Q: The target is a NIPSNAP protein from Variovorax, possibly just one domain of it.

Target sequence: MSSKHLFIEQWTPRPAWIARTPAERRAFADAVLGAIEAMKAGGIRTLGWGAADRGVDHADPAAAFWAVWEMDSAEAVAGFRQGVEASGWYTLFEQHNTTGVAQTPAQVLELLAGLPS

Starting nanobody, numbered sequentially along the chain: EVQLVESGGGLVQPGGSLRLSCAASGFTLSGDHLIGWVRRAPGKGEELVAYISPSLGLTDYADSVKGRFTISADISKNTAYLQMNSLRVEDTAVYYCAKYTFVGDSIEIHWGQGTLVTVSS

A: Every structure and binding outcome here is a model's prediction, not a measurement.

Q: The first trial is I107L. The binder's Ile107, in CDR3, rests against the target's Thr21 and Pro22. Does the substitution do anything to binding at all?

A: Yes, it is predicted to weaken it. The nanobody can no longer be placed reliably on the target. Leucine differs only in its branching, so shape may matter in this setting. The starting design remains the current lead.

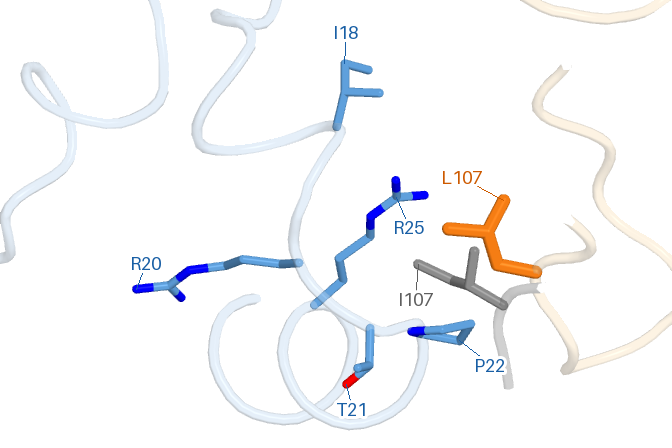
I107L near the target's Thr21 and Pro22, with the old side chain gray, the new one orange and target residues blue. These views use one predicted model apiece and draw its polar contacts as dashes; the discussion ignores those that don't recur across predictions.

Q: Tyr51 in CDR2 lies against the target's Pro13, Pro15 and Ile18, and hydrogen-bonds to the Pro13 backbone. Would the binder bind better or worse after Y51F?

A: Worse, the prediction says, and the binding mode becomes uncertain. Phenylalanine keeps the ring but lacks the hydroxyl, which suggests that the hydrogen bond matters.

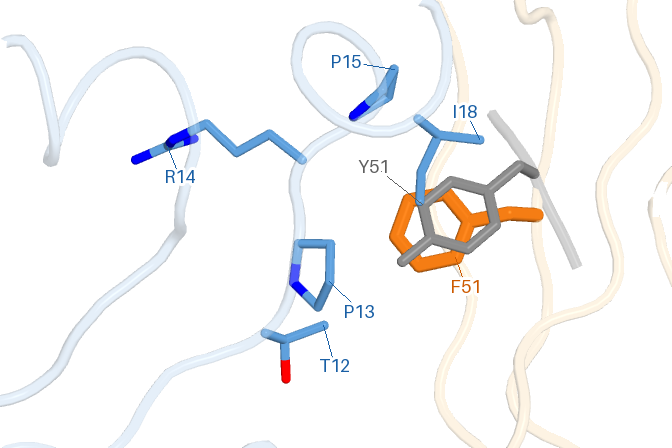
Y51F beside the target's Pro13, Pro15 and Ile18.

Q: Leu58 in CDR2 touches the target's Ala64. Would the L58I variant bind more weakly than the current lead, or more strongly?

A: Probably neither; they are predicted to be roughly equal. Ile58 keeps that contact and also reaches the target's Pro13, apparently to little effect. Leu58 stays.

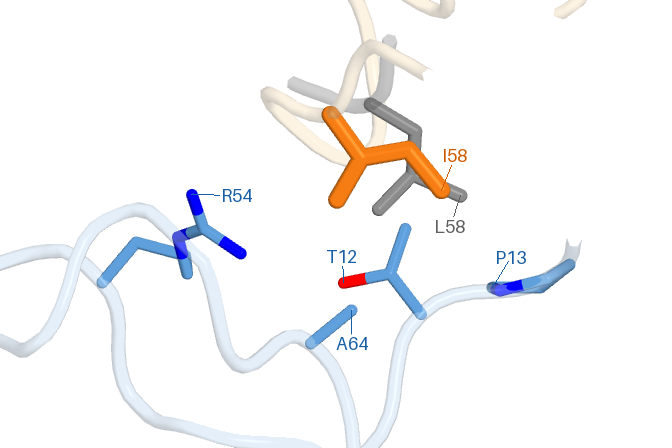
L58I with the target's Pro13 and Ala64.

Q: Y51M replaces the binder's tyrosine, bonded to the target's Pro13 backbone, with a flexible chain. How would you characterise the outcome?

A: Impaired binding is predicted, with no dependable placement. Methionine is hydrophobic, but it offers neither the hydroxyl nor a flat ring for the target's prolines, which probably explains the loss.

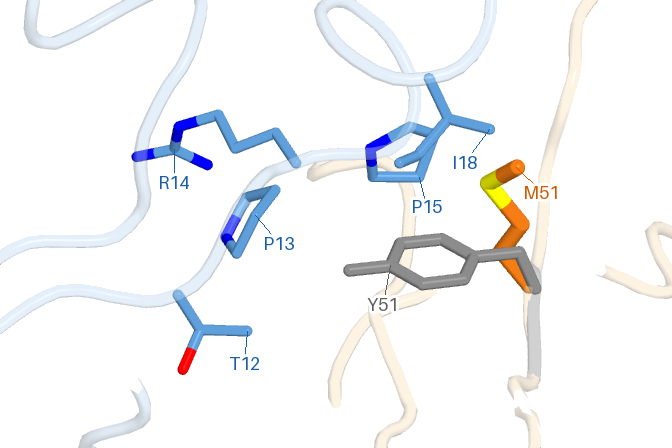
Y51M laid onto the earlier design's pose, by the target's Pro13, Pro15 and Ile18.

Q: Leu34 in CDR1 contacts the target's Ile18. Quick sanity check on L34W: gain, loss, or wash?

A: A predicted loss. The complex is too uncertain to read new contacts from, but tryptophan may be too bulky for the space leucine fills.

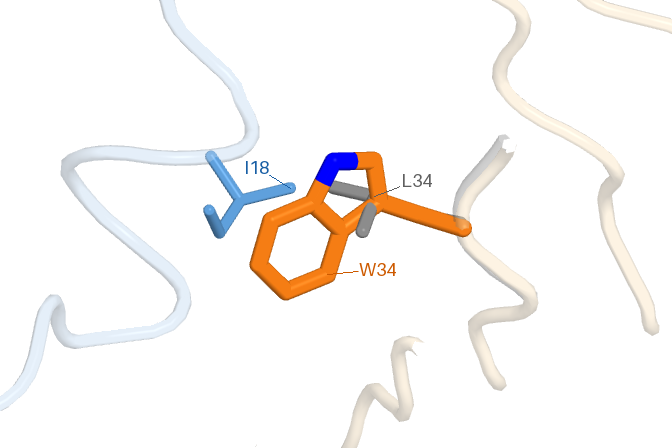
L34W laid onto the earlier design's pose, next to the target's Ile18.

Q: Asp105 in CDR3 only grazes the target's Pro22 and Ala23. Does D105F affect binding at all?

A: Yes, it weakens the modelled binding and leaves the docking in doubt. Such faint contacts don't explain that, though losing a negative charge near the target's Arg26 might.

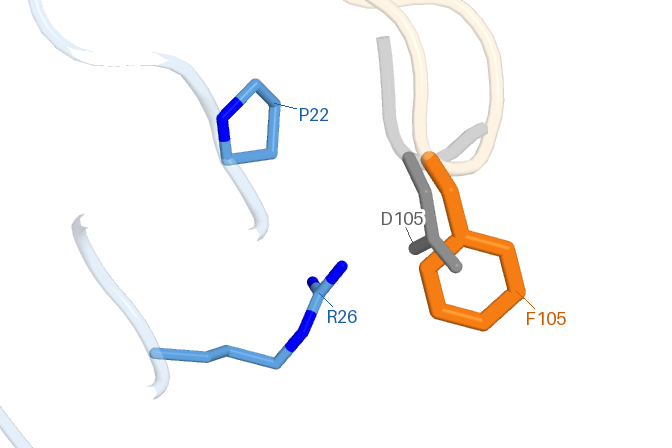
D105F laid onto the earlier design's pose, near the target's Pro22 and Arg26.

Q: Ser53 in CDR2 makes no consistent contact with the target. Would binding be better or worse after S53I?

A: Better, according to the prediction. Ile53 has no steady partner on the target either, and the binder's Ile107 loses its contact with the target's Pro22, so the contacts don't explain the gain. An indirect effect on loop shape is possible. S53I joins the current lead.

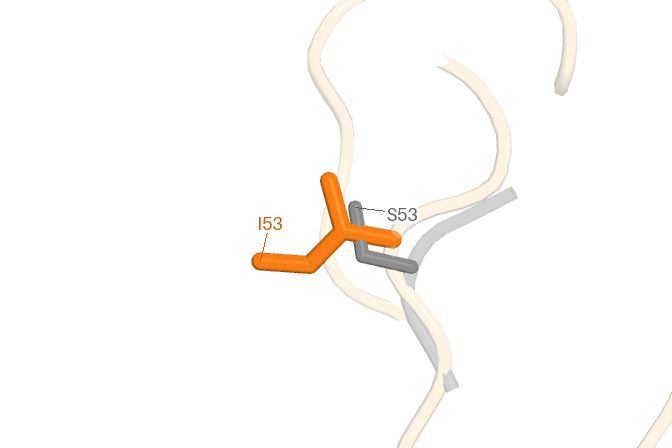
S53I, with no target residue close enough to be drawn.

Q: Phe102 in CDR3 leans on the target's Pro22 and Arg25. Would the F102D variant bind more weakly than the current lead, or more strongly?

A: More strongly, as modelled. Asp102 still touches Pro22 and now forms a salt bridge with Arg25. Pairing with the arginine's charge seems to be worth more than covering it with a ring. F102D is carried forward alongside S53I.

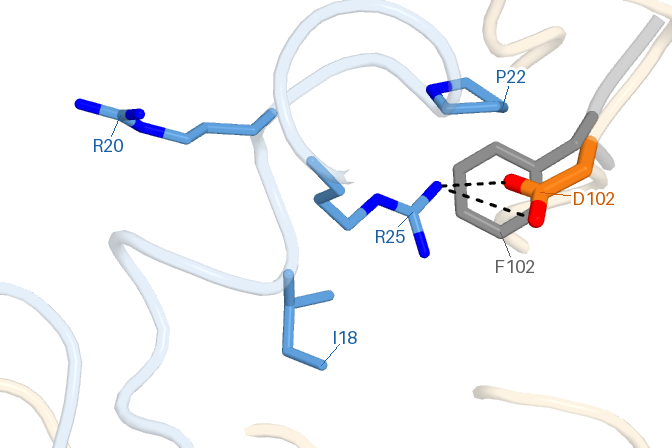
F102D with the target's Pro22 and Arg25.

Q: In this lead, the binder's Asp105 sits against the target's Ala23 and makes a salt bridge with its Arg26. Characterise the binding outcome of D105H.

A: Severely impaired binding is predicted, and no trustworthy arrangement emerges. Histidine carries no negative charge, so the lost salt bridge is the likely cause.

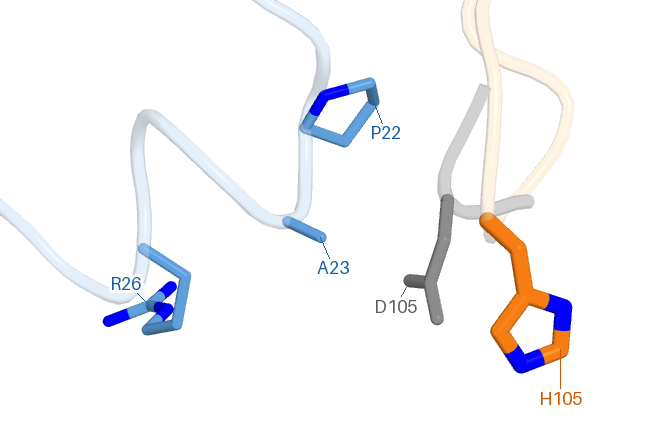
D105H by the target's Pro22, Ala23 and Arg26.

Q: D105W puts a large aromatic in place of that same aspartate, facing the target's Ala23 and Arg26. Gain, loss, or wash?

A: A large computed loss. Trp105 lies against both residues, but the salt bridge is gone. Contact alone appears to be a poor replacement for the charge pair.

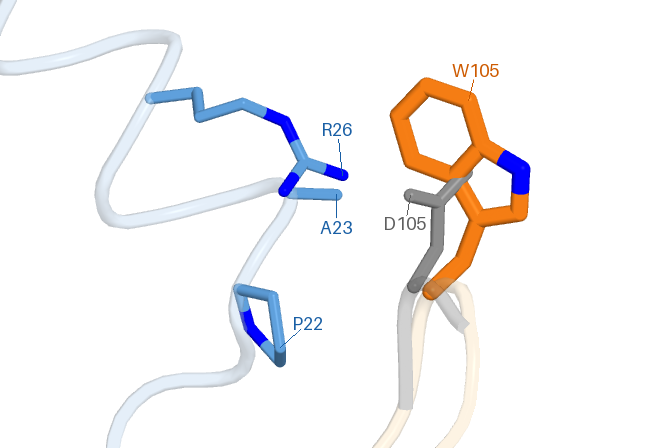
D105W by the target's Pro22, Ala23 and Arg26.

Q: The binder's Tyr51 still has its hydrogen bond and its contacts with the target's Pro13, Pro15 and Ile18. Does Y51L do anything to binding?

A: Yes, it is expected to weaken it greatly, leaving the binder's position unresolved. Leucine, like phenylalanine and methionine, cannot donate that hydrogen bond, so hydrophobicity alone seems insufficient here.

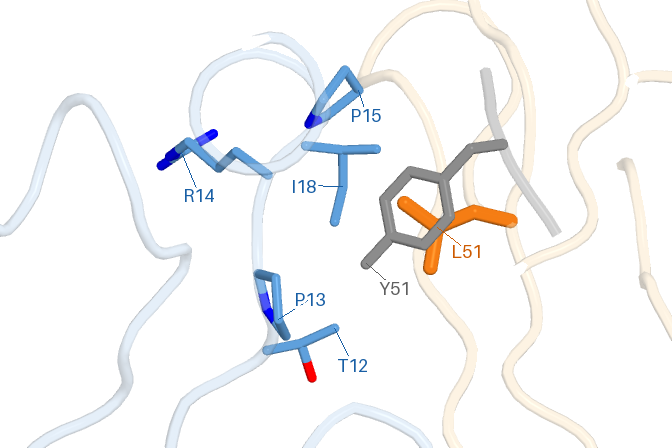
Y51L beside the target's Pro13, Pro15 and Ile18.

Q: The binder's Ile107 now lies along the target's Ala19, Arg20 and Thr21. Would it bind better or worse after I107N?

A: Neither; predicted binding is similar. Asn107 exchanges those contacts for a hydrogen bond to the target's Arg20 backbone, plausibly an even trade. The current lead keeps isoleucine.

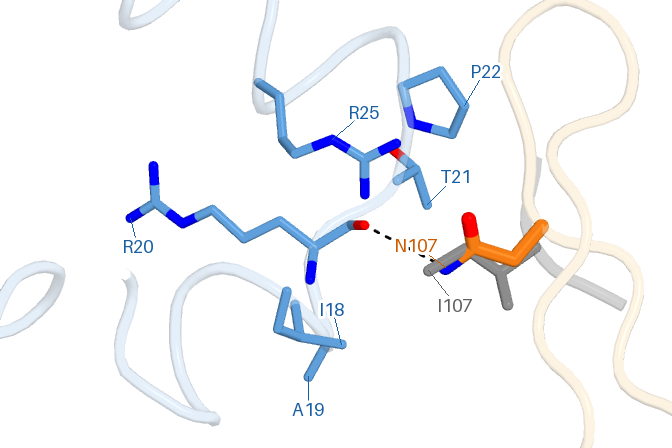
I107N with the target's Ala19, Arg20 and Thr21.

Q: D105S swaps the binder's aspartate, which touches the target's Ala23 and pairs with its Arg26, for a small polar residue. Weaker than the current lead, or stronger?

A: Far weaker in the prediction, with no convincing fit. Small and large replacements alike fare badly, which points to charge more than size.

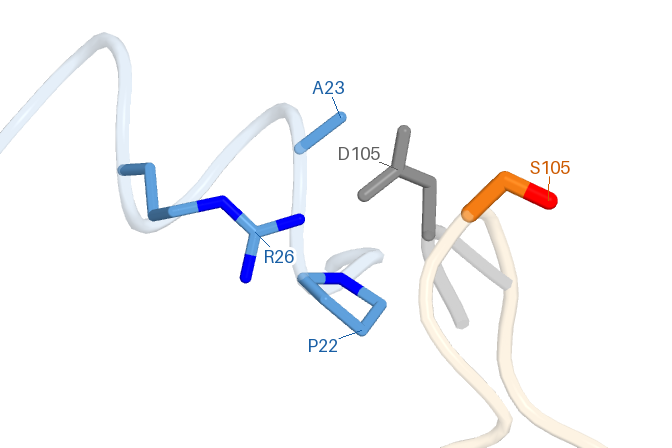
D105S near the target's Pro22, Ala23 and Arg26.

Q: Take I107L on the current lead, where the binder's Ile107 meets the target's Ala19, Arg20 and Thr21. How would you characterise that outcome?

A: Greatly improved binding is predicted, and this variant becomes the current lead. Leu107 touches Ala19 and Thr21, which alone doesn't explain so large a gain. The same substitution is unfavourable in the starting design, where this position faces the target's Thr21 and Pro22. With S53I and F102D present, CDR3 may sit differently, in a way that suits leucine's shape.

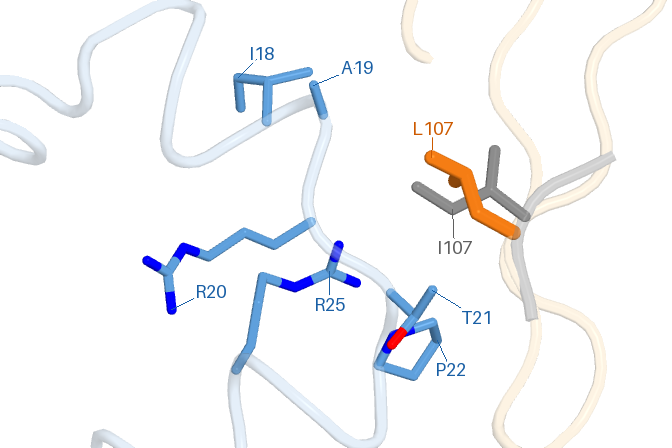
I107L with the target's Ala19, Arg20 and Thr21.

Q: Ser106 in CDR3 just brushes the target's Pro22. Quick check on S106T: gain, loss, or wash?

A: A wash, as computed. Thr106 makes the same glancing contact, so its extra methyl group probably finds little to do. Ser106 stays.

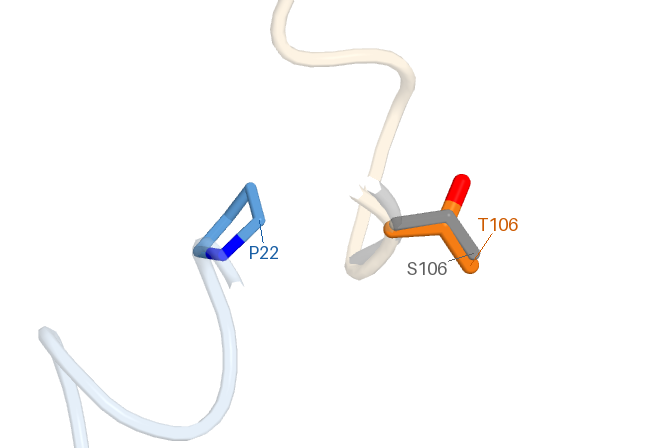
S106T next to the target's Pro22.

Q: Gly104 in CDR3 has only marginal contact with the target's Pro22 and Arg26. Does G104D change binding at all?

A: Not really, it is predicted to be neutral and is not kept. Asp104 remains at the fringe of both residues and forms no salt bridge, which suggests that an acid must be well positioned to help.

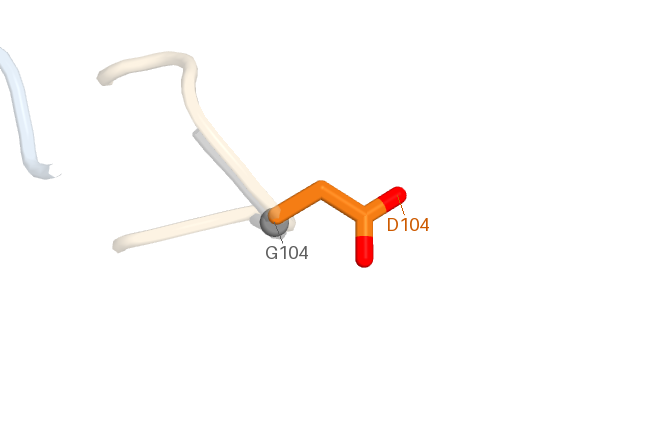
G104D, with no target residue near enough to be drawn.

Q: Which design comes out best overall?

A: The one carrying S53I, F102D and I107L. It is predicted to bind far better than the start, with a confidently modelled interface.

Its sequence: EVQLVESGGGLVQPGGSLRLSCAASGFTLSGDHLIGWVRRAPGKGEELVAYIIPSLGLTDYADSVKGRFTISADISKNTAYLQMNSLRVEDTAVYYCAKYTDVGDSLEIHWGQGTLVTVSS

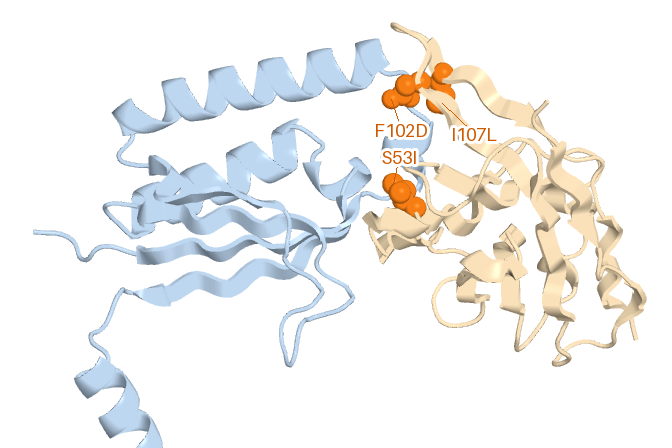
The whole final complex, with the target pale blue, the binder pale orange and the side chains changed by S53I, F102D and I107L as orange spheres.

Q: So what does this target want from a binder?

A: The predictions favor acidic side chains facing the target's helical arginines: the binder's Asp102 for Arg25 and Asp105 for Arg26. They also favor hydrophobic cover for the target's Pro13, Pro15 and Ile18, a patch met by the binder's Leu34, Leu48, Tyr51 and Tyr100, with the Tyr51 hydroxyl bonding to the target's backbone. Isoleucine is preferred to serine at binder position 53, for unclear reasons, and leucine is preferred at 107 once Ile53 and Asp102 are present.

In the modelled complex, the binder's Asp63 and Lys66 also form salt bridges with the target's Arg14 and Glu94 respectively, and its Gly57 backbone bonds to the target's Arg54, though no trial tests these. Binder positions 58, 104 and 106 tolerate the substitutions tried without benefiting.

The predictions argue against removing the charge at binder position 105, replacing Tyr51 with a purely hydrophobic residue, or putting tryptophan at 34. Position 107 adds a caution: a substitution's predicted effect can reverse when the rest of the binder changes.